# Designing a minibinder against a VOC domain-containing protein

The starting design is a 74-residue minibinder with four helices. It sits against a patch of strands and loops on its target, a VOC domain-containing protein.

Target sequence: MVIKVKLSSIFVEDQNKALKFYTEILGFEKKVDVPAGEHAWLTVGHEKSEFELLLEPNVHPAAKSYQKAIYKDGIPSTMFFVDDLNVEFERLTSLGVNFKSEPTEMGGVKIAVFDDTCGNLISLCQQ

Starting binder: SERAAVREALSAIKGAKSSEQTKRRLRVISKDRRVPRAFGRAAQGMAEAVAANPWLSFRSNMLDLLGVAEVVLN

Folding the sequences together gives this model.
């Protein structure tokens, strides 16, 4: 018996902009989109995975402050993984993604950092 | 059956195309005697949150609703 992570969130400043970036640029698929007033329960993931990433409004003042602070400090909000980082780096760069650091190997781990245009820096790690 | 009712309710929620549809479908679900009471209460809280527009209340109730759905369906 183990704990499972099926749902997690990342704060985004604008859900519509985030949806376009995460689906059209990063290649996620929209899974749930339930309108709820000014916002929505909006998740992305991959077709054959149970995991969902909630593109969460940063409505709570603490969330907005925290997201802004770590972005300013250059601290990634989270980490995504890819099979071939150099290939993905070239693909994303060709689509206009701003990489704050290019693929760099450090202690046998290859990582790059990009700006998701939604208030976050994202580490992209080769697995 | 309870499983069928919960499955139908999740489909109805996920298929809503507007906040008004979301609210209306949640209100129907909250009164559906085939679903667990906890599921119906979460749906009512979600409907109220859509009407009053507090995201954090909607979020909290949605987590409760999904948790009950997971237990019922698996």
């Amino acid at each position: 018996m183990v704990i499972k992570v099926k749902l997690s969130s990342i704060f985004v400043e604008d859900q519509n902009k985030a949806l376009k970036f995460y689906t059209e640029i990063l290649g996620f698929e929209k899974k749930v989109d339930v309108p709820a007033g000014e916002h929505a329960w909006l998740t992305v993931g991959h077709e054959k995975s149970e995991f969902e990433l909630l593109l969460e409004p940063n409505v709570h003042p603490a969330a907005k402050s925290y997201q802004k602070a770590i972005y300013k400090d250059g601290i990634p909000s989270t980490m995504f993984f890819v099979d071939d980082l150099n290939v993905e780096f070239e693909r994303l760069t060709s689509l206009g993604v701003n990489f704050k650091s290019e693929p760099t190997e450090m202690g046998g781990v290859k990582i790059a950092v990009f700006d998701d245009t939604c208030g976050n820096l994202i580490s992209l790690c080769q697995q | 059956s309870e499983r069928a009712a919960v499955r139908e309710a999740l489909s109805a929620i996920k298929g809503a195309k507007s906040s008004e549809q979301t609210k209306r479908r949640l209100r129907v679900i909250s009164k559906d005697r085939r679903v667990p009471r906890a599921f119906g209460r979460a749906a009512q809280g979600m409907a109220e949150a859509v009407a009053a527009n507090p995201w954090l209340s909607f979020r909290s109730n949605m987590l409760d609703l999904l948790g009950v759905a997971e237990v019922v369906l698996n």

Binder helix 4 supplies much of the interface. Its W55, R59, M62, L63 and L66 gather around target W41, while R59 and E70 form salt bridges with target E56 and K6, respectively. Helices 1 to 3 and the loop residue N53 meet the target stretch from V32 to E38.

All structures and binding outcomes here are computed, and none has been measured. Each variant changes the parent, meaning the best binder so far.

## K17G and L63M

Would one anticipate the K17G and L63M variant to bind less well than the starting design?

Prediction: No, one would anticipate better binding. Binder M63 keeps leucine's contact with target W41 and also reaches target L7, perhaps because methionine is longer and more flexible. Binder position 17 only grazes target P35 either way. Neither change is tested alone, so the credit belongs to the pair, and both carry into the new parent.

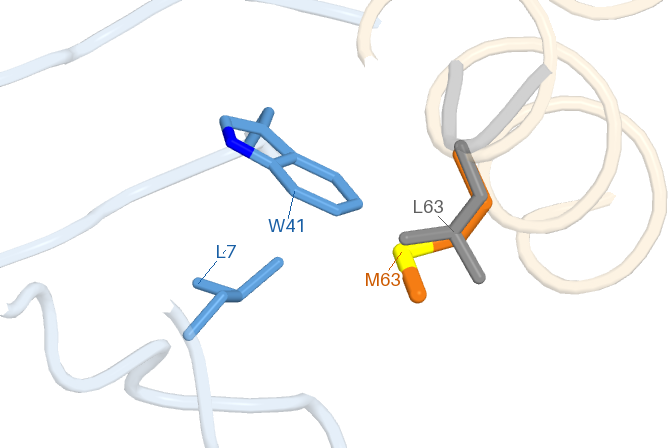
L63M beside target L7 and W41, with the old side chain gray, the new one orange and target residues blue. The close-ups each come from a single predicted structure, whose polar contacts are dashed; a bond that most other predictions lack is treated as absent in the text.

## R59M and L66I

Is predicted binding better after R59M and L66I, or not?

Prediction: No, it is far worse. Binder M59 touches target W41 and E56 but cannot form arginine's salt bridge. Binder I66 still meets target W41, while binder W55 loses target E56 and binder M63 loses target L7. The missing charge is a plausible cause, though either change could contribute. The parent stays.

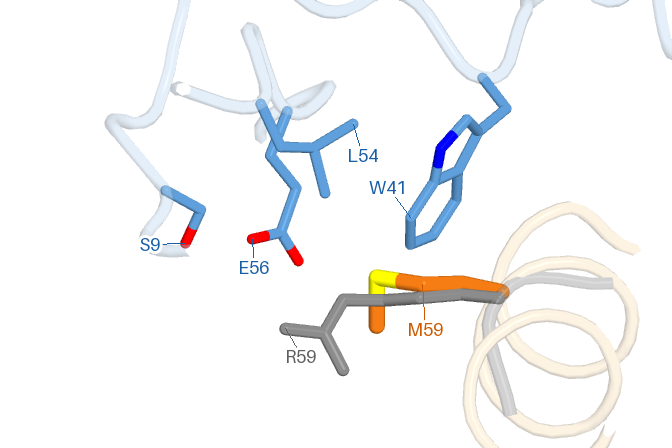
R59M with target S9, W41, L54 and E56.

## T22L and M63I

Is the modelled effect of T22L and M63I on affinity enhancing, neutral or detrimental?

Prediction: Strongly detrimental. Binder L22 still rests on target V34 but lacks the hydroxyl that hydrogen-bonds to the backbone of target P35. Binder I63 keeps target W41 and loses L7. Binder I13 also leaves target V34, and a new contact between binder F58 and target W41 apparently fails to compensate. Neither change is kept.

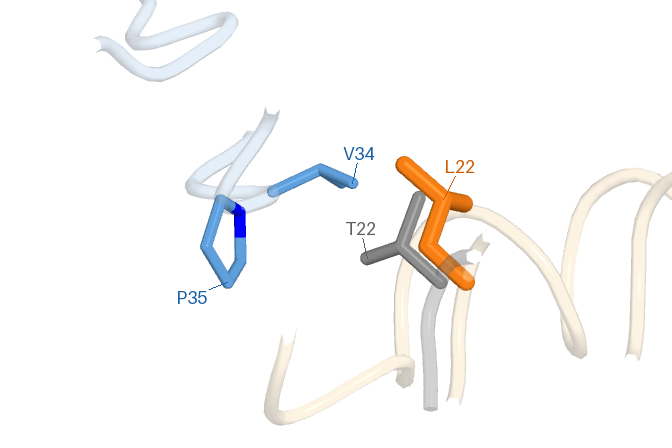
T22L with target V34 and P35.

## R41E

Is the R41E variant expected to hold onto the target as well as the parent?

Prediction: Yes, about as well. Binder position 41, in helix 3, makes no lasting target contact with either side chain, which probably explains why reversing its charge matters so little. The parent keeps arginine.

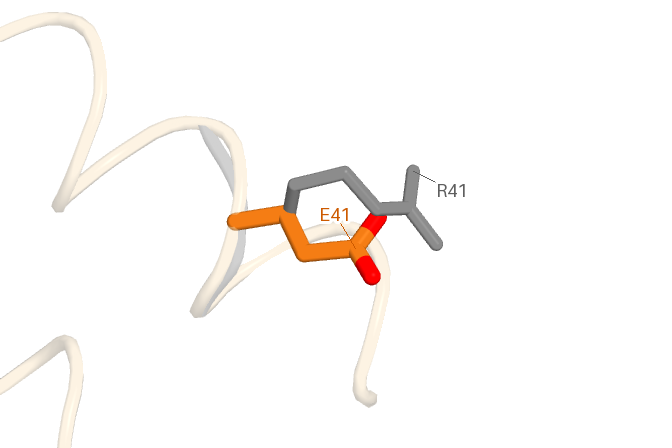
R41E, with no target residue near enough to draw.

## V50A

Does V50A tend to improve or spoil computed binding?

Prediction: It spoils it badly. Binder V50 rests against target A36, a contact that the shorter alanine loses. Binder N53 also loses its packing and backbone hydrogen bond with target E38, suggesting that valine helps seat the neighbouring loop. Valine stays.

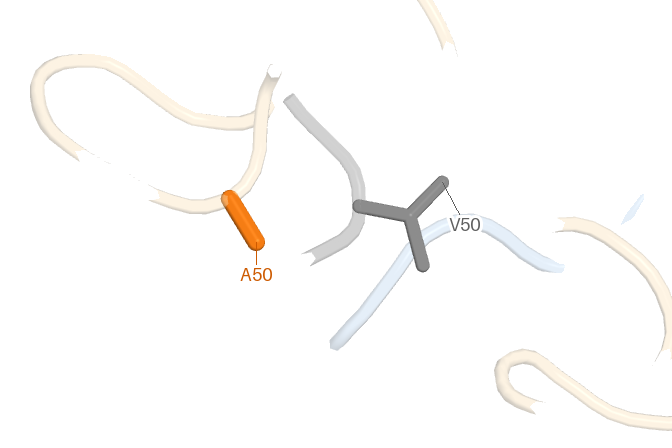
V50A, with the old binder laid onto the new pose and no target residue near enough to draw.

## R59V

Would R59V tighten or loosen the predicted grip on the target?

Prediction: Loosen it greatly. Binder V59 touches target W41 but gives up both the packing and the salt bridge with target E56. This single change supports the idea that the site needs a long, positive side chain. It is not kept.

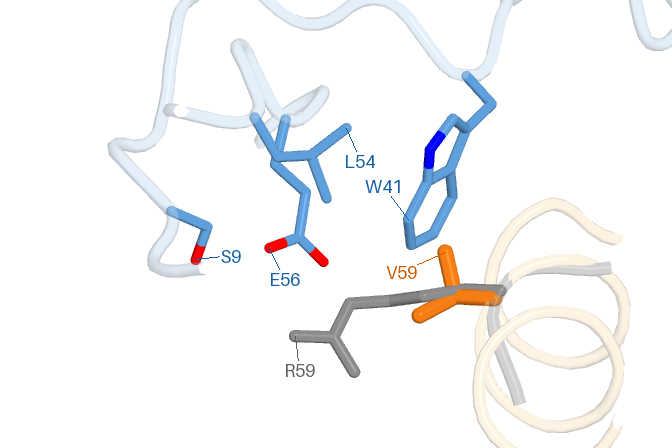
R59V with target S9, W41, L54 and E56.

## F58A and L66I

Would one anticipate the F58A and L66I variant to bind less well than the parent?

Prediction: Yes, far weaker binding is anticipated. In the parent, binder F58 lies against target A36 and binder L66 against target W41. The variant cannot be placed reliably, so its contacts are unknown. Removing the aromatic ring may leave a cavity, but that effect cannot be separated from L66I. Both changes are dropped.

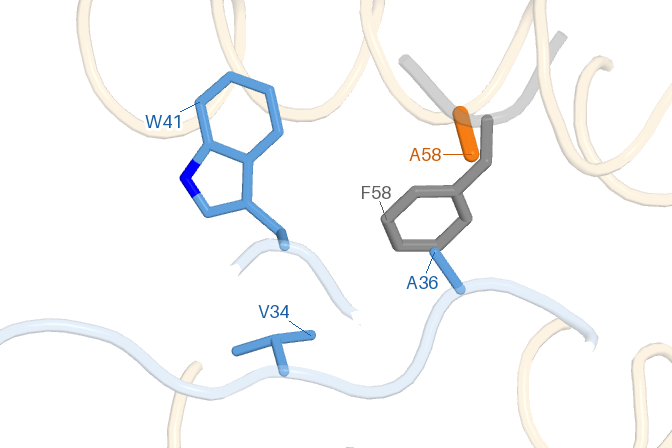
F58A with target V34, A36 and W41.

## L66Y

Is modelled binding better after L66Y, or not?

Prediction: No, it is much worse. Binder Y66 keeps the contact with target W41 and adds target L7, so the contacts alone do not explain the loss. The bulky ring or its polar hydroxyl may fit poorly here. Leucine stays.

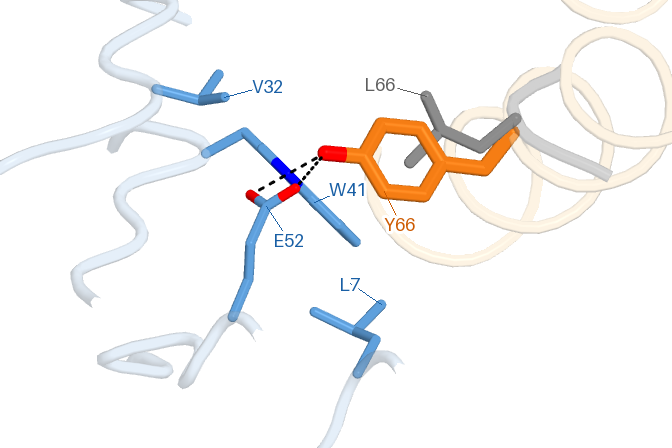
L66Y with target L7, V32, W41 and E52.

## A16Y

How would you classify the predicted effect of A16Y on affinity: enhancing, neutral or detrimental?

Prediction: Detrimental. Binder A16, in a loop, brushes target D33 and P35, whereas tyrosine finds no stable contact. Target V34 loses binder T22 and gains binder M62, suggesting that the larger residue shifts how the binder sits. The parent is unchanged.

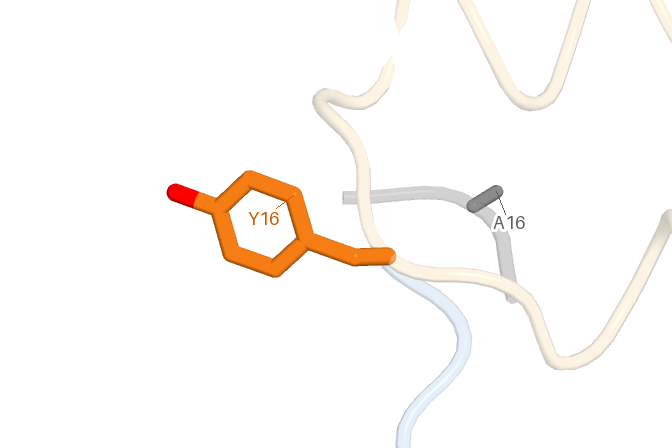
A16Y, with the old binder laid onto the new pose and no target residue near enough to draw.

## S18Q

Is the S18Q variant predicted to hold onto the target as well as before?

Prediction: No, it holds on far less well. This binder loop position only skims target P35 as either serine or glutamine, leaving the result unexplained by contacts. Serine stays.

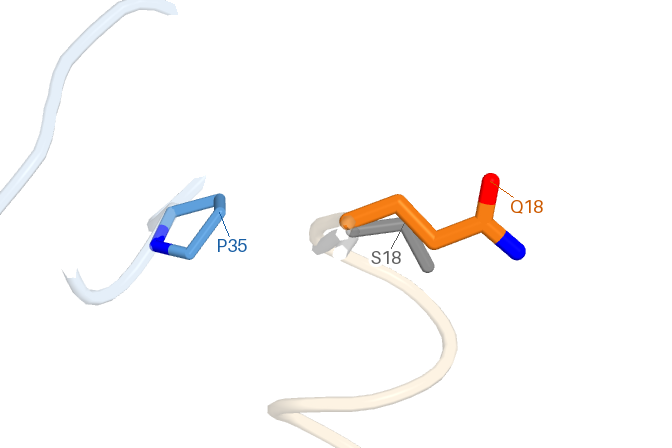
S18Q with target P35.

## N53R

Is N53R expected to improve or spoil binding?

Prediction: It spoils it severely. Binder N53 nestles against target E38 and hydrogen-bonds to its backbone, while arginine makes no persistent contact. A positive charge might seem suited to a nearby glutamate, but the short amide's geometry appears to matter more. The change is not kept.

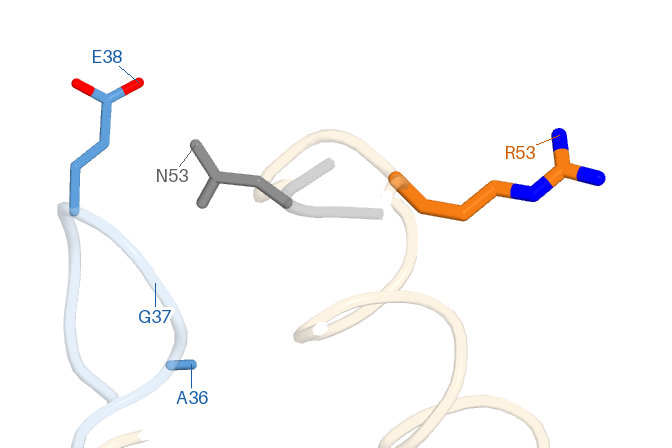
N53R with target A36, G37 and E38.

## W55F

Would W55F tighten or loosen the modelled grip?

Prediction: Loosen it. Binder F55 retains target H39, A40, W41 and P57 but loses E56 and V59. The smaller ring probably cannot span the surface that tryptophan covers. Tryptophan stays.

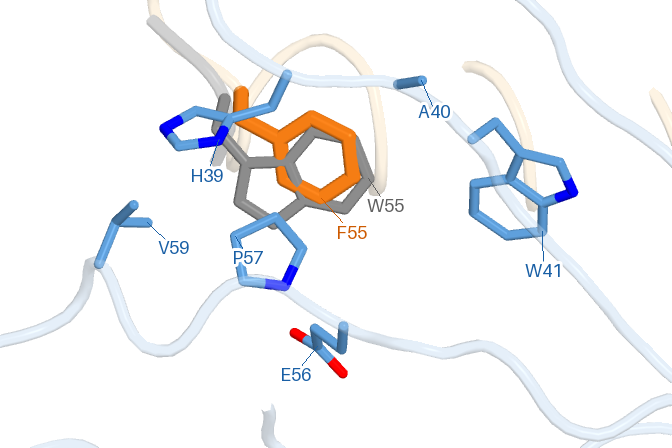
W55F with target H39, A40, W41, E56, P57 and V59.

## I13M and S19Q

Would one anticipate weaker binding with I13M and S19Q than with the parent?

Prediction: Yes, much weaker. In the parent, binder I13 contacts target V34 and binder S19 hydrogen-bonds to the backbone of target G37. The variant has no trustworthy placement, so it is unclear which interaction suffers. Neither change carries forward.

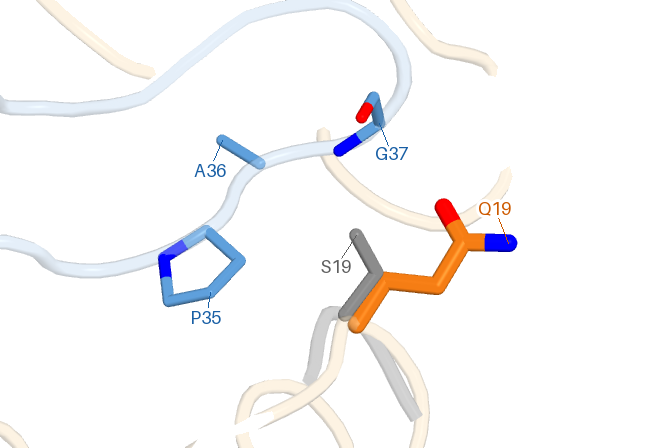
S19Q with target P35, A36 and G37.

## I13Q

Is computed binding better after I13Q, or not?

Prediction: No, it is far worse. The variant's position on the target is uncertain, so no new contacts can be assigned. A polar amide is probably a poor substitute for isoleucine against the hydrophobic target V34. Isoleucine stays.

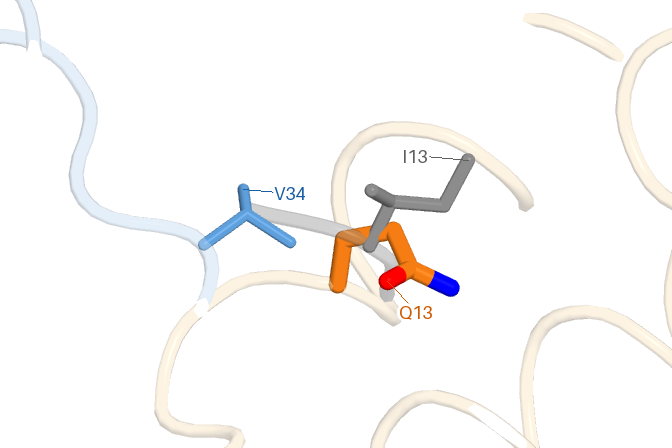
I13Q with target V34, the variant laid onto the earlier design's pose.

## S19K and E70D

Is the expected effect of S19K and E70D on affinity enhancing, neutral or detrimental?

Prediction: Highly detrimental. Binder K19 touches target G37 without serine's hydrogen bond to its backbone. Binder D70 preserves the salt bridge to target K6, and binder T22 gains packing against target P35. The lost hydrogen bond is a likely factor, although the shorter acid may also matter. Both changes are dropped.

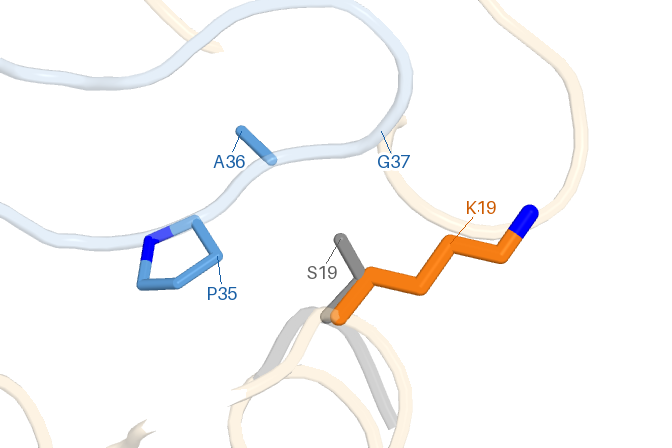
S19K with target P35, A36 and G37.

## R59H

Should we expect the R59H variant to hold on as well as the parent?

Prediction: No, it holds on much less well. Binder H59 lies against target W41 and E56, but the salt bridge is gone. Histidine is shorter than arginine and mostly uncharged, so merely touching the glutamate seems insufficient. Arginine stays.

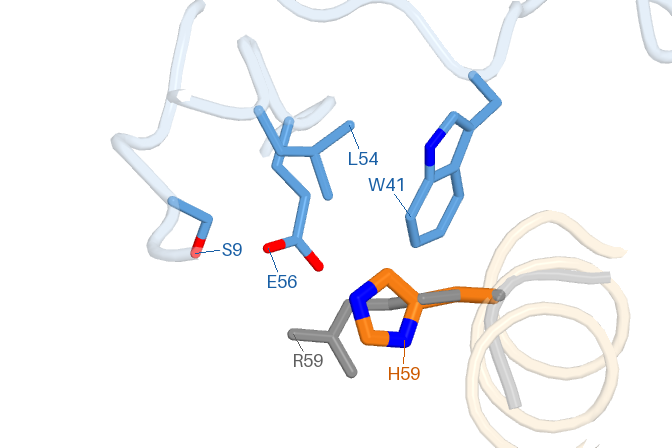
R59H with target S9, W41, L54 and E56.

## S18W and R59M

Do S18W and R59M together tend to improve or spoil predicted binding?

Prediction: They spoil it greatly. No dependable bound arrangement emerges. Methionine cannot reproduce the salt bridge from binder R59 to target E56, and tryptophan adds bulk where binder S18 grazes target P35. Either could be responsible, and the parent stays.

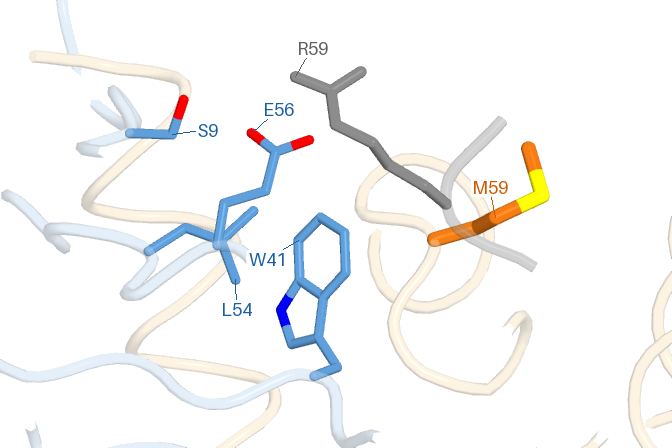
R59M with target S9, W41, L54 and E56, the variant laid onto the earlier design's pose.

## P54D

Would P54D tighten or loosen the computed grip?

Prediction: Tighten it greatly. Neither proline nor aspartate makes a sustained target contact at this binder loop position, so direct contacts do not explain the gain. Aspartate often caps the start of a helix, and here it may steady helix 4 and the adjacent binder W55. This variant becomes the parent.

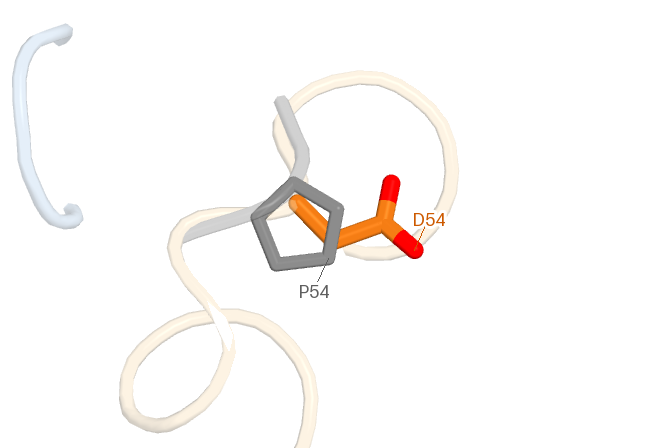
P54D, with no target residue near enough to draw.

## K14E

Would one anticipate the K14E variant to bind less well than the parent?

Prediction: No, comparable binding is anticipated. Both side chains at binder position 14 lean on target V32, so the contact probably depends on their carbon stems more than their charge. The parent keeps lysine.

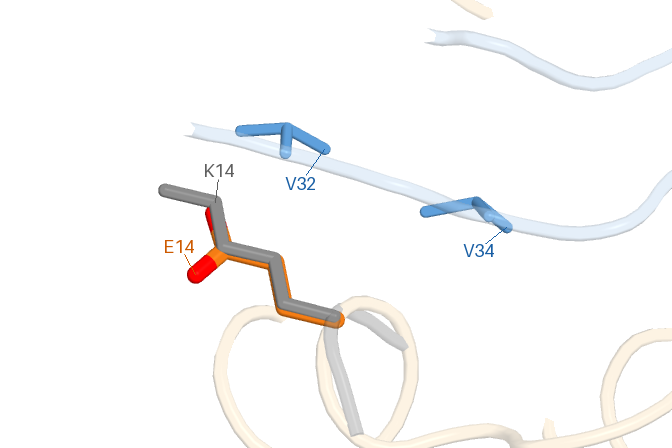
K14E with target V32 and V34.

## The resulting design

The best design overall carries K17G, P54D and L63M. It is predicted to bind far better than the starting design, and its interface is modelled with confidence.

Final binder: SERAAVREALSAIKGAGSSEQTKRRLRVISKDRRVPRAFGRAAQGMAEAVAANDWLSFRSNMMDLLGVAEVVLN

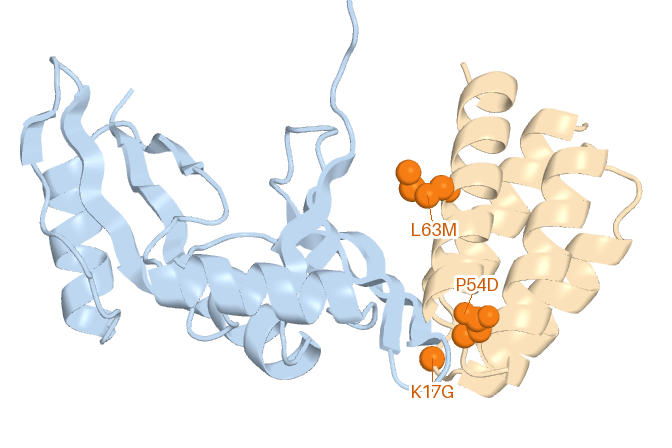
The whole final complex, with the target pale blue, the binder pale orange and side chains that differ from the start as orange spheres.

## What this target wants from a binder

The predictions favor hydrophobic cover around target W41: a broad tryptophan at binder position 55, methionine at 62 and leucine at 66. Methionine at binder position 63, favored together with G17, extends this cover to target L7. Nonpolar binder residues also suit the neighbouring stretch, with I13 on target V34, and V50 and F58 on target A36.

The favored polar contacts are specific. Binder R59 pairs with target E56, and every variant that replaces it is predicted to bind far worse. Small polar side chains at binder S19, T22 and N53 hydrogen-bond to the target backbone at G37, P35 and E38, and an acid at binder position 70 pairs with target K6. Away from direct contact, aspartate is favored over proline at binder position 54.

Binder positions 14 and 41 appear to tolerate charge reversal. The predictions argue against shrinking binder V50 or W55, making I13 polar, removing the charge of R59, or putting bulkier residues at binder positions 16, 18, 53 and 66.